# Mutating an antibody against a YdhG-like protein

The starting design is an antibody Fv that sits across loops, strands and a short helical patch of a YdhG-like domain-containing protein from Propionibacteriaceae. All structures and binding outcomes here are computer predictions, not measurements.

Target: MAENKPQTVDEYVESVPAASREHFDELRRLARESLPAATEVLGYGILGYQVPGRKGRAYISGWRDHVAIYPIPGDDELAAELAPFQRGKGTLWFTLTEPLPAELIRRTLRALLG

Starting design: VH: QVQLQESGPGLVKPSETLSLTCTVSGFSDGIAFWHWVRQAPGKGLEWLGVIFHIFEPTYNTPFTSRLTISVDTSKNQFSLKLSSVTAADTAVYYCARDEPDGDVHWGQGTLVTVSS VL: EIVLTQSPDFQSVTPKEKVTITCRASQSVYENLHWYQQKPDQSPKLLIKHASTLASGIPSRFSGSGSGTDFTLTINSLEAEDAATYYCQQDFSSLVTFGQGTKLEIK

Computed backbone of the complex, before any changes:
Amino acid sequence: MAENKPQTVDEYVESVPAASREHFDELRRLARESLPAATEVLGYGILGYQVPGRKGRAYISGWRDHVAIYPIPGDDELAAELAPFQRGKGTLWFTLTEPLPAELIRRTLRALLG
Amino acid sequence: QVQLQESGPGLVKPSETLSLTCTVSGFSDGIAFWHWVRQAPGKGLEWLGVIFHIFEPTYNTPFTSRLTISVDTSKNQFSLKLSSVTAADTAVYYCARDEPDGDVHWGQGTLVTVSS
Amino acid sequence: EIVLTQSPDFQSVTPKEKVTITCRASQSVYENLHWYQQKPDQSPKLLIKHASTLASGIPSRFSGSGSGTDFTLTINSLEAEDAATYYCQQDFSSLVTFGQGTKLEIK
């Protein structure tokens, strides 16, 4: 059989690769701290955050060689600071070989949903 | 395997609306960016626009007044409408699905001819 | 709008030779530069993602390098099937753009 896609937030979190475990857990902690009114949801096969009654969402993910945030916030000044981490149209890509830029990430998450 | 197929009328009259649908099979529910790209006969690739999940689409500047891109996740369909077409809009139209941490999948393309 | 300028527009090359195609961006795209191959009557096919990452199923004779504004696609031993048009593409800015294309022919 089968398909091994997670069906719940807990299943997704368990599926995050060991290589990115530490960075992903830190990213999740920053998301919970920055978005206290948000709930964790499974969306697009990864961990999402949404505030009940609001339309926006933010997503975080862990991969073998990076962790990511989706999407990029619309604030022009913040987007300029995030440019070194941008991959494509809407991915913020953080290498596992450097510490996460925690304060920049907090600002990003608050701008997306805060 | 995710596969994309463009469909719609191959012939559209000037001043009318070109309408295309991209149907996704082999469904993936992961993060993806959905693009429309076109290529006039003998010319290069021209990006039309992109949509990411439920967020607002972004359109190439010449098309902002004529182009609508939308996604219907319940039908696994990605759509394009281009209004007020002229002969300059004759092209092969491609849909593409960009997975940020994976592959980019392209449809086979569909020729749309704008002619009286 | 970020303009991508490829060089050369056209190149006729001998099999087994090394081929280099360049792409220059009008402003920095960091590593958000991708390379596509397109054969006649076919869809574009991704070769290199994010400047240097080889796409799935692409032969190792293809490689990419560069960052910022200057990028290079290299074919280290040209095969006959590599005759095609090659495009660079950036998706760093809100407006995605392609280079004008480089057509490779086999002598």
């Amino acid at each position: 059989m089968a398909e091994n896609k997670p069906q719940t937030v807990d299943e997704y979190v368990e599926s995050v690769p060991a290589a990115s475990r530490e960075h992903f857990d830190e990213l999740r902690r920053l998301a919970r701290e920055s978005l206290p009114a948000a709930t964790e949801v499974l969306g697009y096969g990864i961990l999402g955050y949404q505030v009940p009654g609001r339309k926006g969402r933010a997503y975080i993910s862990g991969w073998r060689d990076h962790v990511a945030i989706y999407p990029i916030p619309g604030d022009d000044e913040l987007a300029a600071e995030l440019a070194p981490f941008q991959r494509g149209k809407g991915t913020l890509w953080f290498t596992l070989t450097e510490p996460l830029p925690a304060e920049l990430i907090r600002r990003t998450l608050r701008a997306l949903l805060g | 395997q995710v596969q994309l197929q463009e469909s719609g009328p191959g012939l559209v009259k000037p001043s009318e609306t070109l309408s295309l649908t991209c149907t996704v099979s082999g469904f993936s529910d992961g993060i993806a960016f959905w693009h429309w790209v076109r290529q006039a006969p003998g010319k290069g690739l021209e990006w039309l626009g992109v949509i990411f999940h439920i967020f607002e689409p972004t359109y190439n500047t010449p098309f902002t007044s004529r182009l609508t891109i939308s996604v219907d996740t319940s039908k696994n369909q990605f759509s394009l409408k281009l209004s007020s077409v002229t002969a300059a809009d004759t092209a092969v139209y491609y849909c593409a699905r960009d997975e940020p941490d994976g592959d980019v999948h392209w449809g086979q393309g569909t020729l749309v001819t704008v002619s009286s | 709008e970020i303009v991508l300028t490829q060089s050369p527009d056209f190149q006729s090359v001998t099999p087994k030779e090394k081929v280099t195609i360049t792409c220059r961006a009008s402003q920095s795209v960091y590593e958000n530069l991708h390379w596509y191959q397109q054969k006649p009557d076919q869809s574009p096919k991704l070769l290199i993602k994010h400047a240097s990452t080889l796409a799935s199923g692409i032969p190792s004779r293809f490689s990419g390098s560069g960052s910022g504004t200057d990028f290079t696609l290299t074919i280290n031993s040209l095969e006959a099937e590599d005759a095609a048009t090659y495009y660079c593409q950036q998706d760093f800015s809100s407006l995605v753009t392609f280079g004008q294309g480089t057509k490779l022919e086999i002598k």

Numbering is sequential within each chain. The heavy chain covers target Tyr44, Ile46 and Pro71, and its Asp101 hydrogen-bonds to target Trp63, His66 and Tyr70. The light chain follows the target from Ala83 to Lys89. Each mutant is compared with the template, the best design so far.

## Heavy-chain phenylalanine 27 to tryptophan, isoleucine 31 to tyrosine; light-chain asparagine 32 to glutamine

Are these mutations bad news for binding?

Prediction: Yes, they are bad news. In the template, heavy-chain Ile31 nestles against target Tyr44, Ile46 and Tyr70, while light-chain Asn32 hydrogen-bonds to the target backbone at Gln86 and Gly88. Larger residues may fit poorly, though the mutant has no reliable pose.

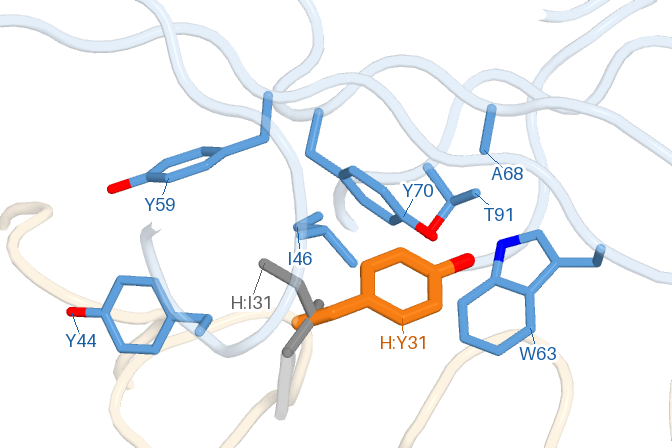
Heavy-chain isoleucine 31 (gray) to tyrosine (orange), overlaid on the template pose near target Tyr44, Ile46 and Tyr70 (blue). The close-ups each come from a single predicted structure, whose polar contacts are dashed; some don't hold up in repeat predictions, and the text doesn't count them.

## Heavy-chain phenylalanine 55 to aspartate; light-chain asparagine 32 to tryptophan, serine 94 to aspartate

How does this mutant's affinity compare with the template's?

Prediction: It falls short. Its placement is uncertain, but it removes the heavy-chain ring resting on target Pro71, and tryptophan probably cannot reproduce light-chain Asn32's bonds.

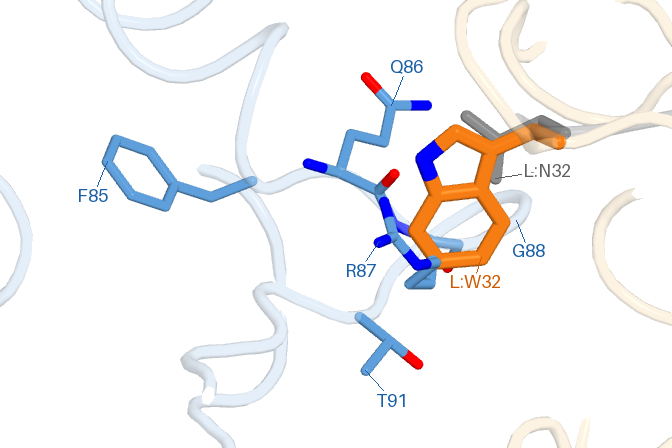
Light-chain asparagine 32 to tryptophan, overlaid on the template pose near target Gln86 and Gly88.

## Heavy-chain proline 100 to methionine; light-chain asparagine 32 to aspartate

Is this pair harmful or helpful?

Prediction: Harmful, apparently. No dependable pose emerges. Aspartate lacks asparagine's hydrogen-bond donor, which the target backbone may need, although replacing heavy-chain Pro100 against target Tyr70 could also contribute.

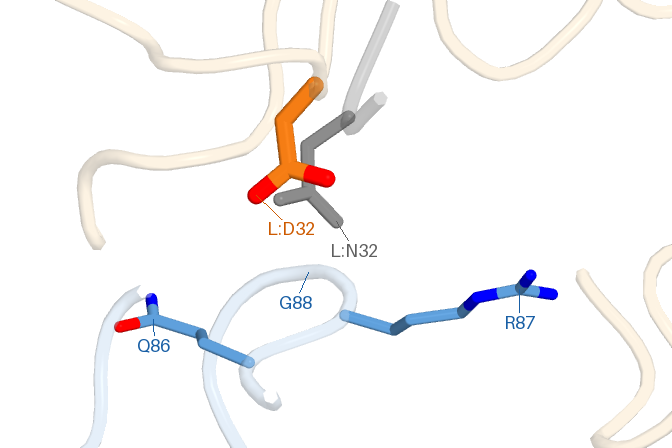
Light-chain asparagine 32 to aspartate, beside target Gln86, Arg87 and Gly88.

## Heavy-chain valine 50 to leucine, isoleucine 54 to arginine; light-chain phenylalanine 92 to leucine

How do these mutations affect the bound state?

Prediction: It is destabilised. In the template, light-chain Phe92 lies against target Ala83 and Gln86, and heavy-chain Val50 meets target Lys89. Leucines may match these surfaces less well, but the new contacts are unresolved.

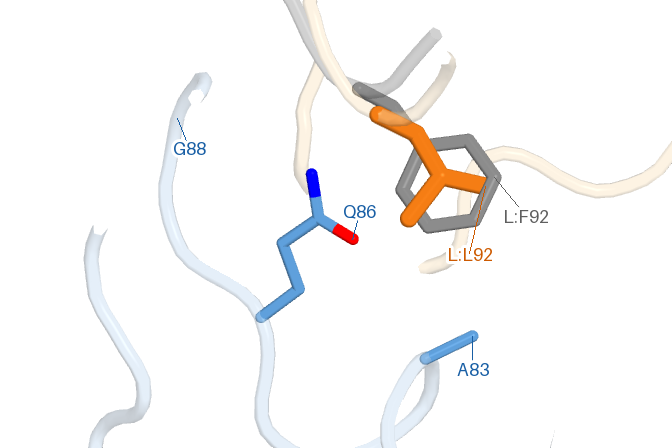
Light-chain phenylalanine 92 to leucine, near target Ala83 and Gln86.

## Heavy-chain aspartate 29 to isoleucine, valine 50 to isoleucine, aspartate 101 to serine

Is the binder improved?

Prediction: It appears not; binding worsens. Serine is uncharged and probably too short to replace heavy-chain Asp101's bonds to target Trp63, His66 and Tyr70, though no trustworthy pose confirms this.

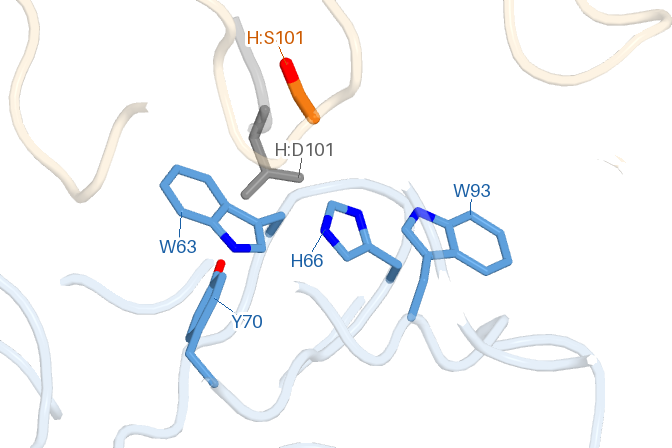
Heavy-chain aspartate 101 to serine, near target Trp63, His66 and Tyr70.

## Heavy-chain valine 50 to glutamate, aspartate 101 to methionine

What's the binding outcome?

Prediction: A reduction. The mutant cannot be placed reliably. Methionine lacks the carboxylate that engages the target's aromatic cluster, and any attraction between the new glutamate and target Lys89 seems insufficient to compensate.

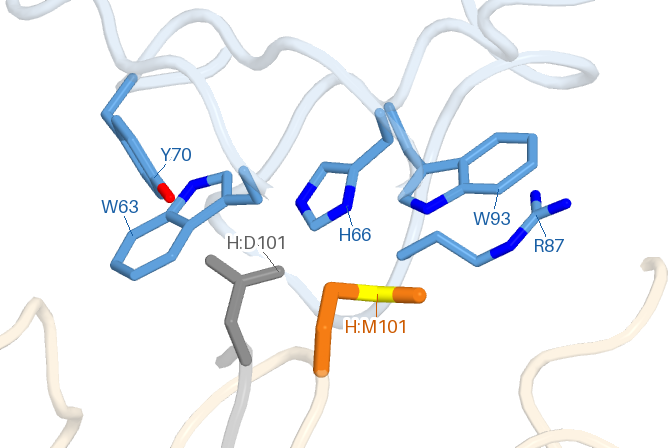
Heavy-chain aspartate 101 to methionine, near target Trp63, His66 and Tyr70.

## Heavy-chain isoleucine 54 to leucine, aspartate 101 to glutamate

Is this pair bad news for binding?

Prediction: No, it's very good news. Heavy-chain Glu101 keeps the hydrogen bonds to target His66 and Tyr70, loses the one to Trp63, and rests against Trp63 and Tyr70. Its extra methylene may seat the charge more comfortably. Heavy-chain residue 54 grazes target Lys55 instead of Tyr44 and may share the credit. Both mutations enter the template.

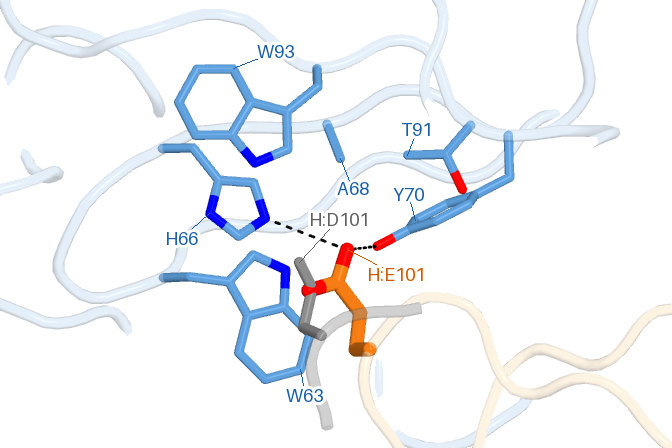
Heavy-chain aspartate 101 to glutamate, near target Trp63, His66 and Tyr70.

## Heavy-chain valine 50 to glutamine; light-chain tyrosine 30 to glutamate

How does this mutant compare in affinity?

Prediction: It falls far short of the template. Light-chain Tyr30 covers target Ala83 and Pro84, a nonpolar patch that probably suits glutamate poorly. With two mutations and no settled pose, the cause stays uncertain.

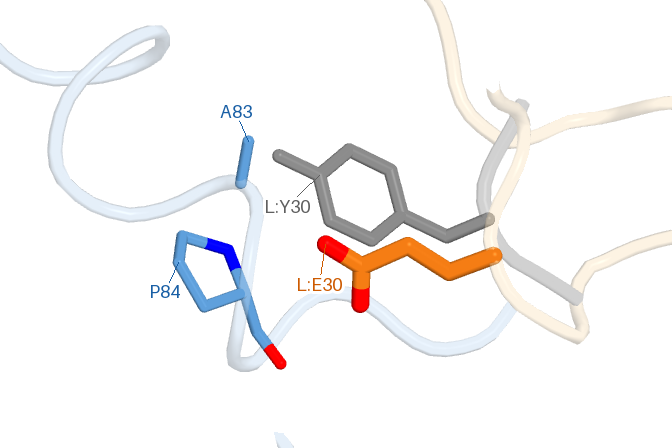
Light-chain tyrosine 30 to glutamate, beside target Ala83 and Pro84.

## Heavy-chain aspartate 29 to phenylalanine, isoleucine 31 to valine; light-chain valine 96 to aspartate

Are these mutations harmful or helpful?

Prediction: Neither, apparently. Heavy-chain residue 29 trades its salt bridge to target Lys5 for packing, while light-chain Asp96 gains one to target Lys89. The smaller heavy-chain Val31 loses target Tyr59, and light-chain Asn32 loses its bond to target Gln86. Gains and losses may cancel, and the template stays.

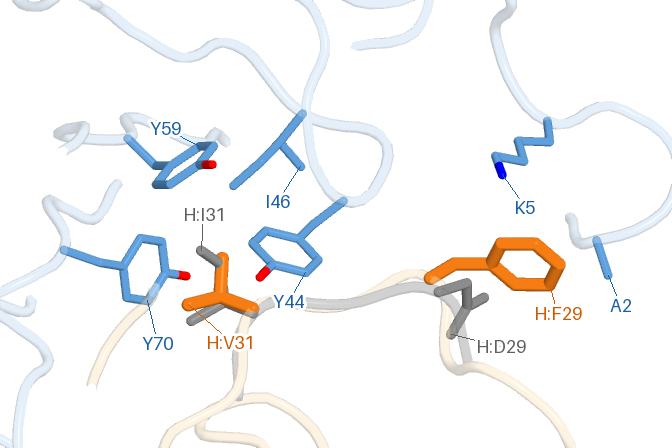
Heavy-chain isoleucine 31 to valine and aspartate 29 to phenylalanine, near target Lys5, Tyr44 and Tyr59.

## Heavy-chain isoleucine 31 to valine, phenylalanine 33 to glutamate, glutamate 56 to lysine

What happens to the bound state?

Prediction: It is strongly destabilised. Heavy-chain residue 33 leaves target Gly90 and hydrogen-bonds to the Lys89 backbone, while heavy-chain residue 56 still makes no lasting contact. The pose shifts: heavy-chain Glu101 exchanges its bonds to target His66 and Tyr70 for one to the Arg64 backbone, and heavy-chain His53 loses its bond to target Tyr44. Leaving the target's aromatic residues without these partners plausibly explains the drop.

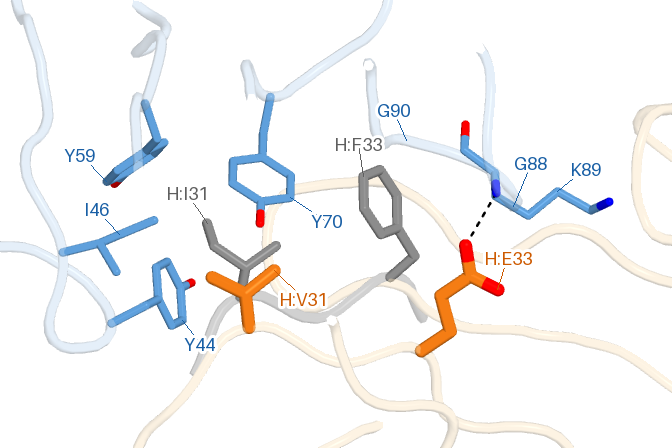
Heavy-chain isoleucine 31 to valine and phenylalanine 33 to glutamate, near target Tyr70, Lys89 and Gly90.

## Heavy-chain phenylalanine 55 to glycine, glutamate 56 to lysine, glutamate 101 to tyrosine

Do these mutations improve the binder?

Prediction: It appears not; binding worsens greatly. Glycine removes the ring touching target Gly56 and Pro71, and tyrosine replaces the carboxylate bonded to target His66 and Tyr70. Either loss could matter, but the mutant's pose is undetermined.

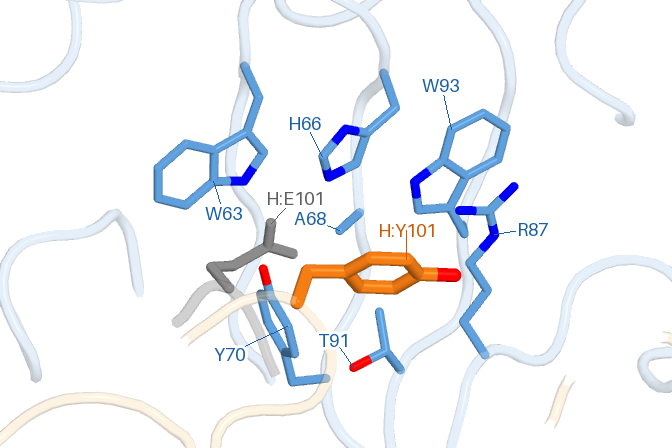
Heavy-chain glutamate 101 to tyrosine, overlaid on the template pose near target Trp63, His66 and Tyr70.

## Heavy-chain glycine 30 to isoleucine, histidine 53 to phenylalanine, proline 100 to glutamate

What's the outcome for binding?

Prediction: An improvement. Where proline leans on target Tyr70, heavy-chain Glu100 hydrogen-bonds to the target backbone at Lys89, Gly90 and Thr91, and to Thr91's side chain. A loop's backbone amides can cradle a carboxylate, which may outweigh losing heavy-chain His53's bond to target Tyr44 and the salt bridge to target Lys5. Heavy-chain Ile30 and Phe53 only brush target Tyr44. All three mutations are carried forward.

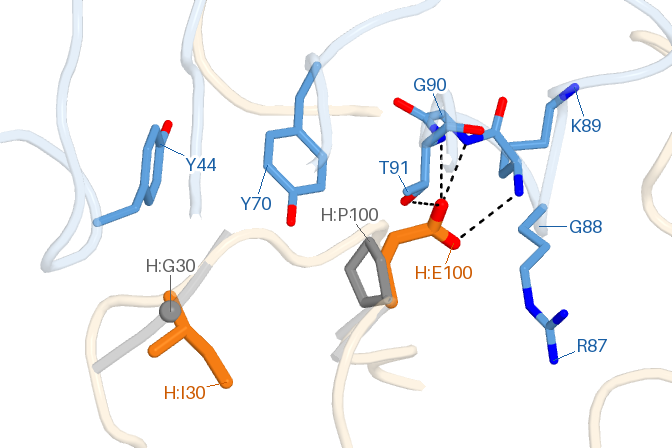
Heavy-chain proline 100 to glutamate and glycine 30 to isoleucine, near target Tyr44, Lys89 and Thr91.

## Heavy-chain aspartate 29 to serine, glutamate 100 to tyrosine; light-chain serine 94 to threonine

Is this combination bad news for binding?

Prediction: Yes, very bad news. No credible pose emerges, but tyrosine probably cannot reproduce heavy-chain Glu100's bonds to the target loop. Light-chain Ser94 holds target Lys89 through its own backbone, which threonine could in principle also do.

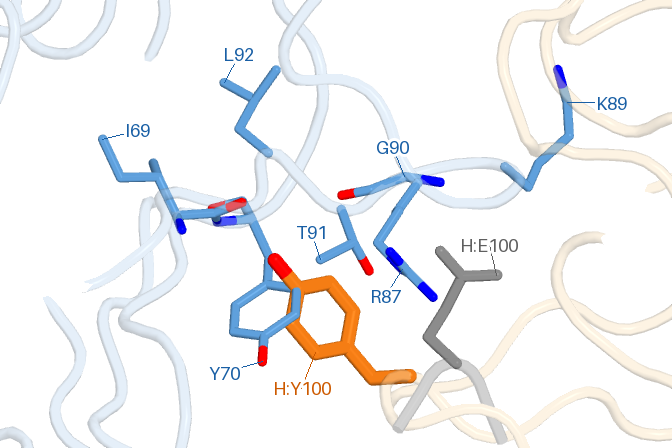
Heavy-chain glutamate 100 to tyrosine, overlaid on the template pose near target Lys89, Gly90 and Thr91.

## Heavy-chain phenylalanine 33 to glutamate; light-chain leucine 95 to valine, valine 96 to aspartate

How does this mutant's affinity compare?

Prediction: It outperforms the template. Nonpolar neighbours of target Lys89 become polar partners: heavy-chain Glu33 hydrogen-bonds to its backbone and light-chain Asp96 forms a salt bridge, while light-chain Val95 just grazes it.

The pose shifts, leaving heavy-chain Glu101 paired with target Arg64 and heavy-chain Glu100 bonded to target His66 and Tyr70. The earlier mutant carrying heavy-chain Glu33 lacks this second glutamate to take over those bonds, which may explain the contrast, though other residues differ too. All three mutations join the template.

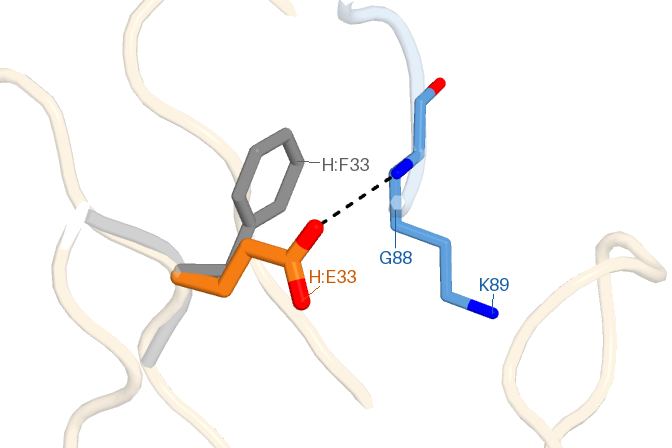
Heavy-chain phenylalanine 33 to glutamate, with the old binder overlaid on the new pose beside target Gly88 and Lys89.

## Heavy-chain phenylalanine 52 to leucine; light-chain asparagine 32 to serine, serine 93 to tyrosine

Is this combination harmful or helpful?

Prediction: Harmful, apparently. Heavy-chain residue 52 loses target Tyr70, and light-chain residue 32 loses its bond to the target Gln86 backbone, probably because both are shorter. Light-chain Tyr30 also slips off target Pro84, while light-chain residue 93 keeps its backbone bond to target Lys89. The template stays.

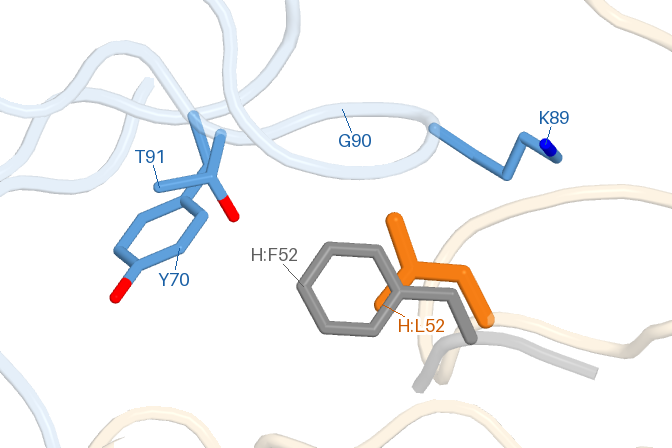
Heavy-chain phenylalanine 52 to leucine, near target Tyr70, Lys89 and Gly90.

## What does this target want from a binder?

The best design is predicted to bind far better than the start. It carries heavy-chain Ile30, Glu33, Phe53, Leu54, Glu100 and Glu101, with light-chain Val95 and Asp96.

Final design: VH: QVQLQESGPGLVKPSETLSLTCTVSGFSDIIAEWHWVRQAPGKGLEWLGVIFFLFEPTYNTPFTSRLTISVDTSKNQFSLKLSSVTAADTAVYYCARDEEEGDVHWGQGTLVTVSS VL: EIVLTQSPDFQSVTPKEKVTITCRASQSVYENLHWYQQKPDQSPKLLIKHASTLASGIPSRFSGSGSGTDFTLTINSLEAEDAATYYCQQDFSSVDTFGQGTKLEIK

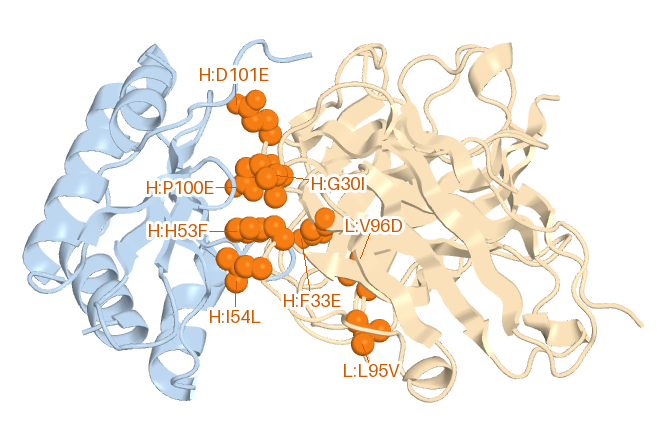
The final complex, with the target pale blue, the binder pale orange and the mutated side chains as orange spheres.

The predictions favor glutamates at heavy-chain 100 and 101, one bonding to target His66 and Tyr70, the other pairing with target Arg64 despite nearby Asp65. Around target Lys89 they favor heavy-chain Glu33 together with light-chain Asp96.

They also favor a hydrophobic rim: heavy-chain Ile30, Ile31 and residues 52 to 55 over target Tyr44, Ile46, Tyr70 and Pro71, and the light-chain rings of Tyr30 and Phe92 around target Ala83. Light-chain Asn32 supplies an amide for the target backbone.

Mutants that replace light-chain Asn32 or heavy-chain Val50, strip those rim aromatics, or remove the acid from heavy-chain 100 or 101 all have weaker predicted binding. Because every mutation comes with others, these cautions apply most firmly to the combinations tried.